A nanobody against a Myxococcia nucleotidyl transferase domain-containing protein

Our target, a nucleotidyl transferase domain-containing protein from Myxococcia, had this sequence: MQALILCGGLSTRLGEITKEIPKVLLKIGQKTVLQHQVELLAEAGAKEIFLASGHLHDVLEAEVGDSLAGIPIRYVREHKRLGTGGAIKNAFAQMSDFPSFVLNGDILLDTSLRGMTEQLTPDMQGIILGVEVPDARSYGLLDLDGENHHIKQFIEKDPNYEGKGFINGGIYLFNESIQSLFPETDVFSIEYDVFQKADKLHAYPYSGAWIDIGTPERLAFAREHLVETVEKER

The binder, a nanobody numbered sequentially along its chain, began as: QVQLVESGGGLVQPGGRLRLSCAASGFTGAPLLMQWYRQSPGTERELVAAINIIVNRTDYGDSVKGRFTISRDNAKTTVYLEMNSLKPEDTATYYCSALTQFARYWGRGTQVTVSS

The predicted pose of the binder on its target:
């Protein structure tokens, strides 16, 4: 199995130093976000992991090299911003083993990904981690149907929505057939330009611990509460 | 409705031991961090122990390292504080806390008194 981690355009600064680093290299506990993700993917059967990298590619490659947690690491370098869909399309041109996982590089969770591999069928375009949140107002909702959690539609965030719901958790397992939905353009969103049009996507429901450091608020939360203790002592 | 319910407090002699429990319920989405705090009258609430759920990492206040252990039971969403070699200065109300991405929640507390 091959897998892809989206690292492009993800950056942050540490302390009072102006040095910019990829968010995937932030330590949560003893390990970087990337180390946690590679270990999850290895446990789910990944044998080779691709990193979609952007303007911080040299920093990322210098810190990670060509192997992490015993898994070969390959880089798909982006010389312009491609969006999430463009990044996946660009990387999939170099990948040959489907189904494949795709992870946003700003997600952490405490669960095995094997459940997703066991639930995926050849007839599906893919399966998406569906995270249950107590207030879905700030997120796009998954409109789920049936016992196998078919996604009827991806509902854009609605400031007037009230209550809990399942949201896109940033982890996908795609069959090769998802590529038939990719637009011809180089730059596009996987959510808005692909998922909105898909008719054979399903959710893998998840109610456990999950964090997304992809927004300023959630990044600030992670830096305050979850970043490596040594950094807090400085 | 989120609830954190502490139990296991009581009166114990110096050198004794207690096990505190915190039963957590009513969450949509699990907490990222579970903690024990304590407070004596006239003092500020102090962090005793923490467990980071995502990375399964534990941290302790300096005054309790080596004597106290935080742990959890994933099946029951219960967090424990095992307290050994108790001292009179451990006398306090002990509070369970849960931190989610959205809010911090507190229990009502349980009293621990270490006295002859």
């Amino acid at each position: 199995m091959q897998a892809l981690i989206l690292c492009g355009g993800l950056s942050t600064r540490l302390g009072e130093i102006t040095k910019e680093i990829p968010k995937v290299l932030l330590k949560i506990g003893q390990k970087t976000v990337l180390q946690h993700q590679v270990e999850l993917l290895a446990e789910a059967g990944a044998k080779e992991i691709f990193l979609a990298s952007g303007h911080l590619h040299d920093v990322l490659e210098a810190e990670v090299g060509d192997s992490l947690a015993g898994i070969p690491i390959r880089y798909v370098r982006e010389h312009k911003r491609l969006g999430t869909g463009g990044a996946i399309k660009n990387a999939f041109a170099q990948m040959s083993d489907f189904p494949s996982f795709v992870l946003n590089g700003d997600i952490l969770l405490d669960t095995s990904l094997r459940g997703m591999t066991e639930q995926l069928t050849p007839d599906m375009q893919g399966i998406i981690l569906g995270v249950e949140v107590p207030d879905a107002r700030s997120y796009g909702l998954l409109d789920l149907d049936g016992e196998n959690h078919h996604i009827k539609q991806f509902i854009e965030k609605d400031p007037n929505y009230e209550g809990k719901g399942f949201i896109n958790g940033g982890i996908y397992l795609f069959n090769e057939s998802i590529q038939s939905l990719f637009p011809e353009t180089d730059v596009f969103s996987i959510e808005y330009d692909v998922f909105q049009k898909a008719d054979k996507l399903h959710a893998y429901p998840y109610s456990g611990a999950w964090i997304d450091i992809g927004t300023p608020e959630r990044l600030a939360f992670a830096r305050e509460h979850l970043v490596e203790t040594v950094e807090k002592e400085r | 409705q989120v609830q954190l319910v502490e139990s296991g407090g009581g009166l114990v002699q110096p050198g004794g031991r207690l096990r505190l429990s915190c039963a957590a319920s009513g969450f949509t989405g699990a907490p990222l961090l579970m903690q024990w705090y304590r407070q004596s009258p006239g003092t500020e609430r102090e962090l005793v122990a923490a467990i980071n759920i995502i990375v399964n990492r534990t941290d302790y206040g300096d005054s309790v390292k080596g004597r106290f252990t935080i742990s959890r039971d994933n099946a029951k969403t219960t967090v424990y504080l095992e307290m050994n070699s108790l001292k009179p200065e451990d006398t306090a109300t002990y509070y369970c806390s849960a931190l989610t991405q959205f809010a911090r929640y507190w229990g009502r507390g349980t009293q621990v008194t270490v006295s002859s």

The site spanned helices, strands and loops. The binder's Leu32 lay against target Ala209, Ile211, Phe221 and Leu226, and its Thr28 against target residues 132 to 134 and Lys164. CDR2 covered target Leu108 and Leu109, while CDR3 reached target Trp210 and His225. Every structure and binding change here was computed, and none was measured. Each mutant was made from the best design so far, which I'll call the template.

Leu32→Phe/Val55→Phe left the nanobody a weaker predicted binder. Leu32 had occupied that hydrophobic patch, and Val55 had rested on target Ile28 and His36. The mutant could not be placed reliably, perhaps because one or both rings were too bulky.

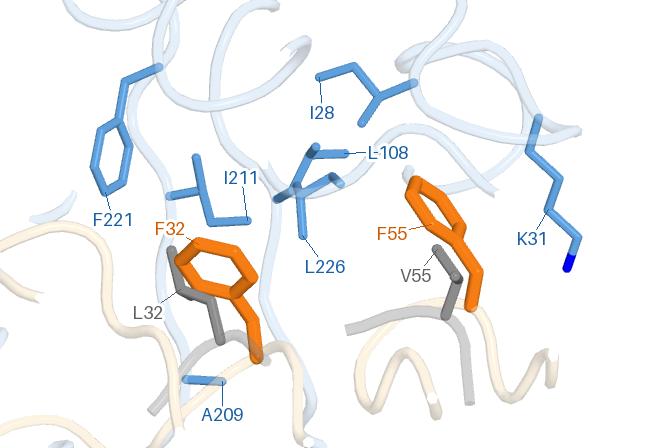
Leu32→Phe/Val55→Phe near target Ile28, Ile211 and Phe221, with old side chains gray, new ones orange and target residues blue. Dashes in these pictures mark polar contacts in a single prediction; only those that persist from model to model count as bonds in the text.

With Asn52→Ile/Gln101→Leu, the complex was predicted to be more stable. Asn52 had only grazed target Leu226, whereas isoleucine settled against it and Thr229. Binder position 101 kept target Ile211 and exchanged Trp210 for Arg218 and Phe221. Replacing polar amides with hydrocarbon plausibly suited this largely nonpolar surface, though neither edit was tested alone. This became the template.

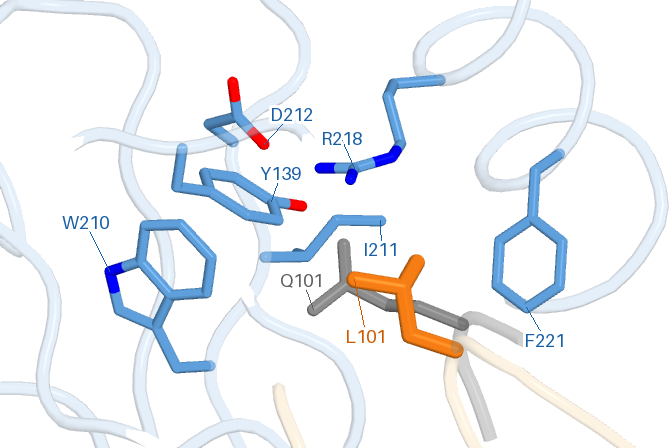
Gln101→Leu beside target Ile211, Arg218 and Phe221.

Versus the template, Ala30→Val/Leu32→Phe/Ala50→Leu was modelled as a far weaker binder. Ala30 had sat against target Gly208, and Ala50 had skimmed target Thr229 and Val230. All three edits added bulk, and no dependable binding arrangement emerged. Phe32 had now appeared in two losses, though never alone.

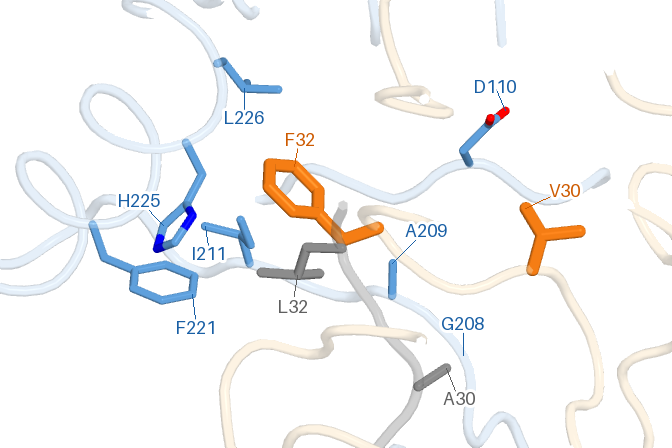
Leu32→Phe and Ala30→Val among target Gly208, Ala209 and Phe221.

Taken together, Leu33→Phe/Ile52→Met/Arg57→Phe appeared to disfavor binding strongly in the calculation. In the template, Leu33 and Ile52 both touched target Thr229, while Arg57 formed a salt bridge with target Glu228. Phenylalanine could not supply that charge, but the mutant's position was too uncertain to identify the cause.

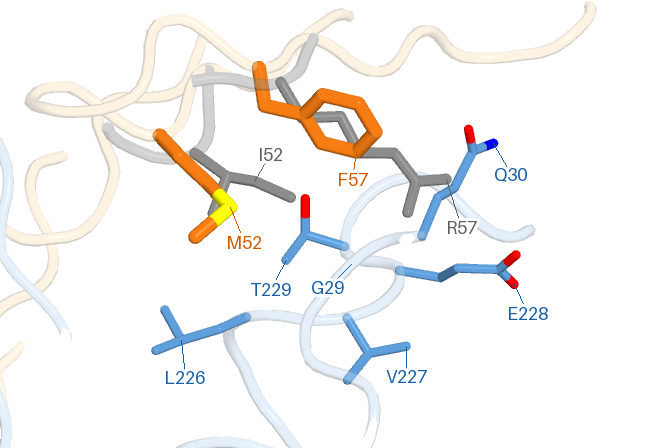
Arg57→Phe and Ile52→Met, overlaid on the template's pose, near target Gln30, Leu226 and Glu228.

Predicted engagement of the target by the Thr28→Ala/Leu101→His mutant waned sharply. Alanine shortened a side chain that had touched four target residues, and histidine put a polar ring where leucine had met target Ile211 and Phe221. Either could have mattered, and there was no trustworthy complex to inspect.

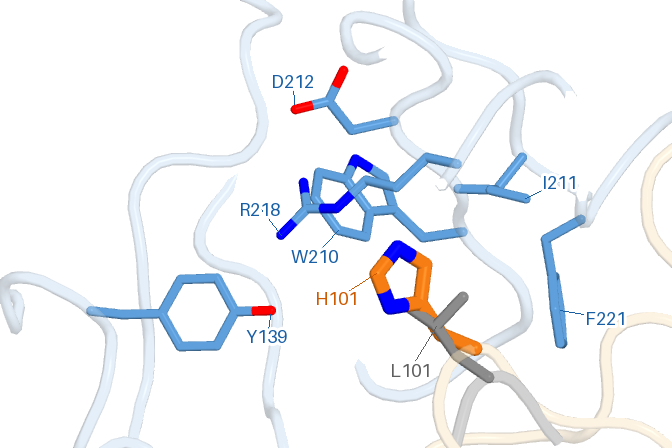
Leu101→His with target Ile211, Arg218 and Phe221.

Following Ala50→Ser/Thr100→Ile, the nanobody was expected to bind much less tightly. Both original residues were marginal, with Ala50 just reaching target Thr229 and Val230, and Thr100 brushing target Phe221. The mutant found no convincing fit, and those faint contacts did not explain why.

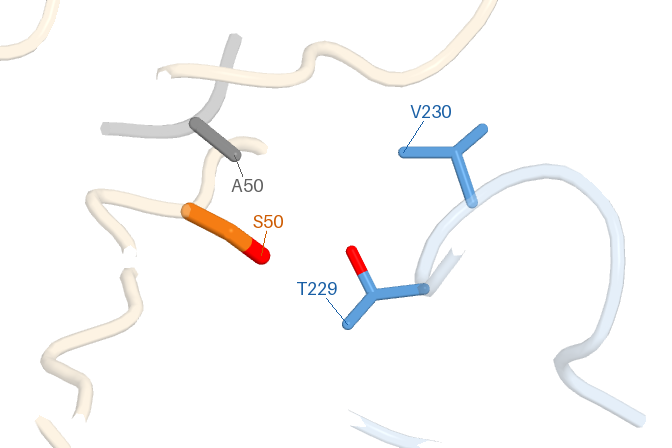
Ala50→Ser next to target Thr229 and Val230.

Gly29→Thr/Ala30→Gly made the nanobody a stronger predicted binder. Where Gly29 had scarcely met the target, Thr29 hydrogen-bonded to the backbone of target Glu132. The template's Ala30 had simply leaned on target Gly208, but Gly30 made backbone-to-backbone hydrogen bonds with both Ser207 and Gly208. Losing the methyl group may have let the main chains approach more closely. Despite a few lost contacts elsewhere, both edits were carried forward.

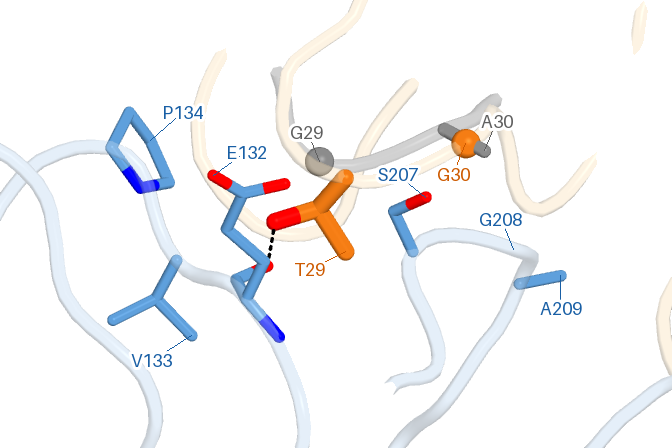
Gly29→Thr/Ala30→Gly alongside target Glu132, Ser207 and Gly208.

Once the binder acquired Thr29→Pro/Val55→Ile, the modelled complex was less stable. Proline, lacking a hydroxyl, gave up the bond to target Glu132, and the binder's neighboring Thr28 lost target Val133, Pro134 and Lys164. Ile55 kept valine's partners, so the contacts pointed toward proline as the cause.

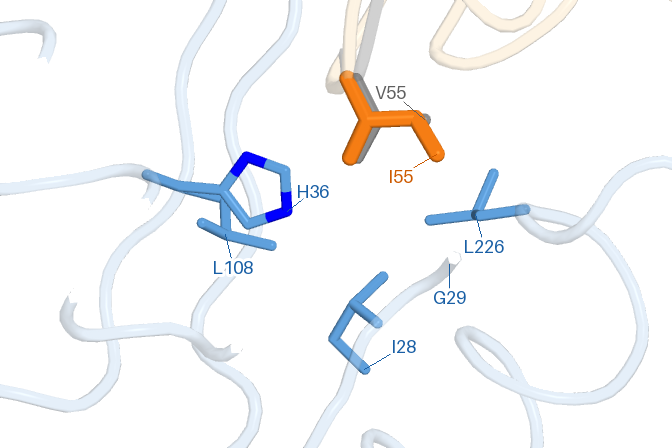
Val55→Ile beside target Ile28 and His36.

Compared with the template, Thr29→Pro/Arg57→Ser was computed to be the weaker binder. The bond to target Glu132 vanished again, and the binder's Thr28 again loosened. Serine also dropped arginine's contact with target Gln30, but the recurring CDR1 losses suggested that proline suited this loop poorly.

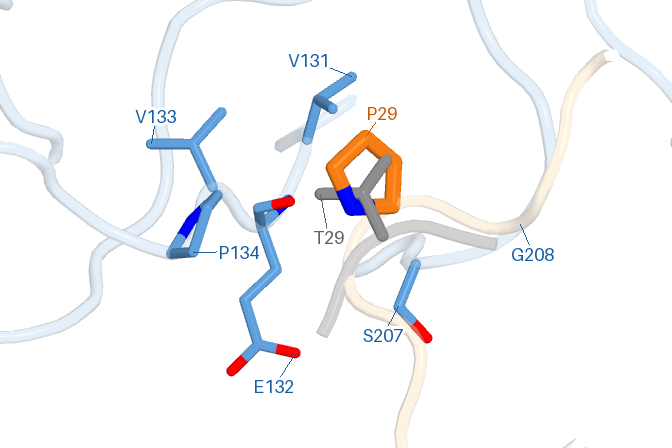
Thr29→Pro near target Glu132, Val133 and Pro134.

As a set, Val55→Ile/Arg57→Ser/Phe102→Glu was predicted to favor binding. Ile55 stayed on target Ile28 and His36, while Ser57 left target Gln30 and hydrogen-bonded to Glu228. Glu102 kept target Pro134 but lost Val133, and the binder's Ile52 gained target Val227 and Glu228. Ile55 and Ser57 had each lost alongside Pro29, which deepened the suspicion of proline, although no single edit could claim this gain. The mutant became the template.

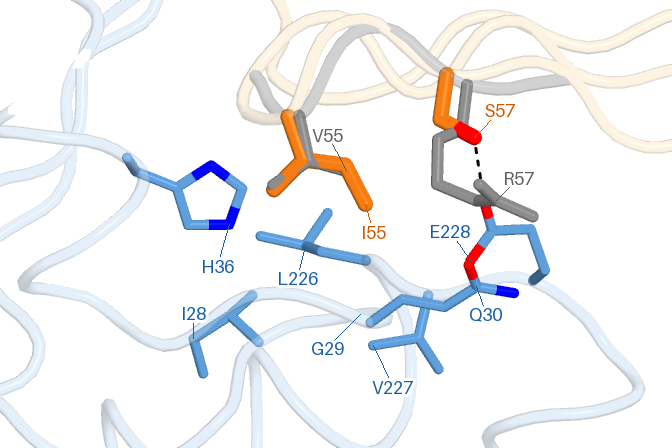
Val55→Ile and Arg57→Ser with target Ile28, Gln30, His36 and Glu228.

For Ile54→Leu/Asp59→Glu, modelled engagement of the target waned. Leu54 retained target Leu108, Leu109, Ala209 and Ile211 but lost isoleucine's contacts with Trp210 and Leu226. Glu59 preserved aspartate's hydrogen bonds to target Thr229. That suggested that side-chain branching at 54 mattered, though it did not clear Glu59.

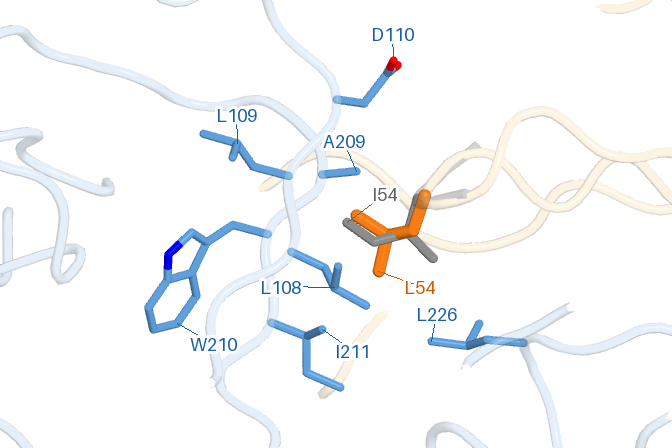
Ile54→Leu amid target Leu108, Leu109, Trp210 and Leu226.

After Thr29→Tyr/Gly30→Thr, the binder was expected to hold the target far less tightly. Tyr29 rested on target Pro134 and Thr30 on target Gly208 and Ala209, but the hydrogen bonds from both positions were gone. The nanobody shifted, and its Thr28 lost most of its partners. Larger side chains apparently could not replace the close backbone fit.

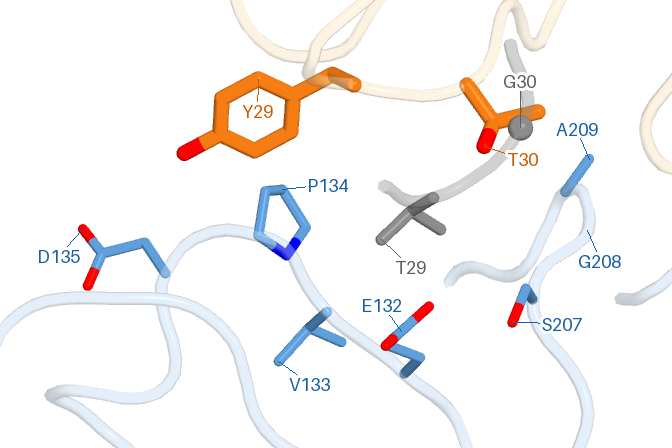
Thr29→Tyr/Gly30→Thr near target Glu132, Pro134 and Gly208.

Asp59→Glu/Glu102→Leu left a much weaker predicted binder. Leu102 touched target Pro134 just as glutamate had. Glu59, however, traded aspartate's contact with target Glu228 and hydrogen bonds to Thr229 for contact with Val230. Since Glu59 had kept those bonds earlier, the longer side chain may simply have held them less dependably.

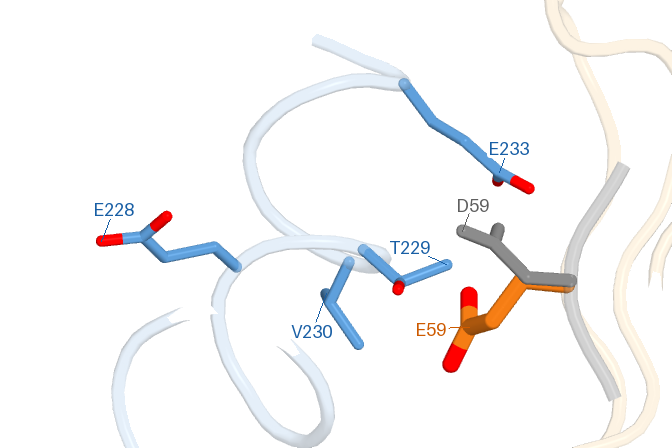
Asp59→Glu beside target Glu228, Thr229 and Val230.

With Leu101→Asp/Arg104→Ile, the computed complex was far less stable. Asp101 lost target Ile211 and only grazed Arg218 and Phe221, forming no salt bridge with that arginine. Ile104 gave up a faint contact with target His225. Putting a charge against a hydrophobic patch seemed the likelier cost.

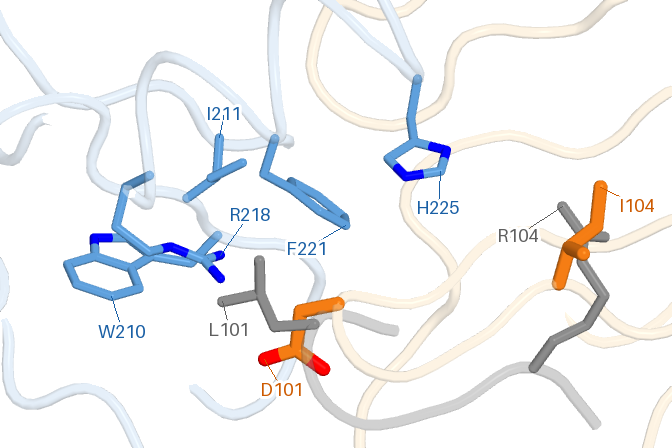
Leu101→Asp/Arg104→Ile with target Ile211, Arg218, Phe221 and His225.

Against the template, Thr28→His/Ile55→Glu was predicted to be much the weaker binder. Histidine brought a ring where threonine had fitted along target residues 132 to 134, and glutamate brought charge where isoleucine had met target Ile28 and His36. Crowding and charge burial were both plausible, but no reliable structure was available to decide.

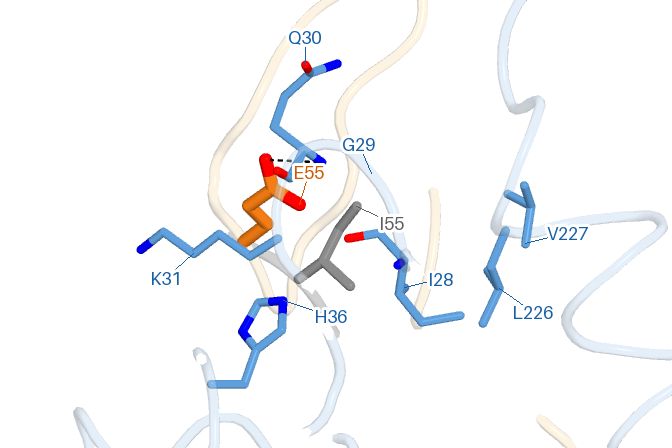
Ile55→Glu near target Ile28 and His36.

Together, Gly30→Ala/Arg104→Glu appeared in the model to disfavor binding heavily. Ala30 still touched target Gly208 but lost glycine's backbone bonds, and the binder's Thr28 came away from target residues 132 to 134. Glu104 made no lasting contact. The restored methyl probably disturbed CDR1, although the charge reversal may also have contributed.

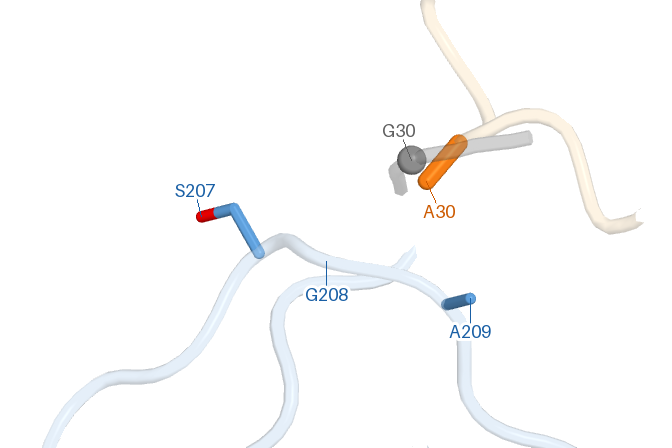
Gly30→Ala beside target Ser207, Gly208 and Ala209.

The best design overall therefore carried Gly29→Thr/Ala30→Gly/Asn52→Ile/Val55→Ile/Arg57→Ser/Gln101→Leu/Phe102→Glu. It had a confidently modelled interface and was predicted to bind far better than the start. Its sequence was: QVQLVESGGGLVQPGGRLRLSCAASGFTTGPLLMQWYRQSPGTERELVAAIIIIINSTDYGDSVKGRFTISRDNAKTTVYLEMNSLKPEDTATYYCSALTLEARYWGRGTQVTVSS

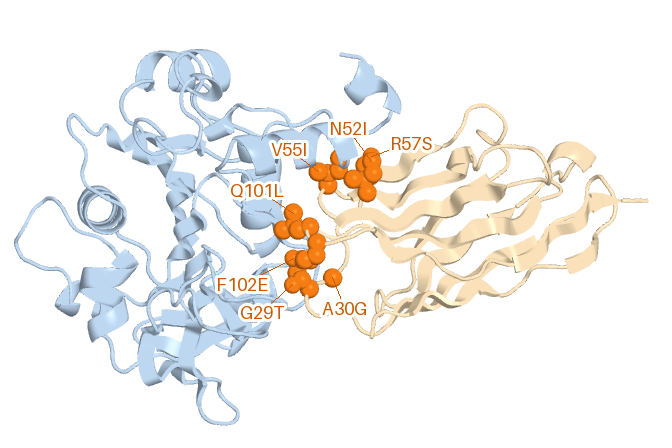
The whole final complex, with the target pale blue, the binder pale orange and side chains that differ from the start as orange spheres.

So what did this target want? The predictions favored a hydrophobic core of binder Leu32, Ile52, Ile54, Leu99 and Leu101 over the surface around target Ile211, Phe221 and Leu226, with an aliphatic residue at binder position 55 against target Ile28 and His36. In CDR1, they favored a snug Thr28, with Thr29 and Gly30 hydrogen-bonding to the target's backbone. Short polar side chains, binder Ser57 and Asp59, suited target Glu228 and Thr229, while the unedited framework residues Arg72 and Lys76 formed salt bridges with target Asp110.

Because edits always came in groups, the warnings remained inferences. The predictions favored avoiding aromatic rings at binder positions 32 and 55, charge at 55, polar side chains at 101, proline or tyrosine at 29 and anything larger than glycine at 30. Even mild swaps at Ile54 and Asp59 deserved caution.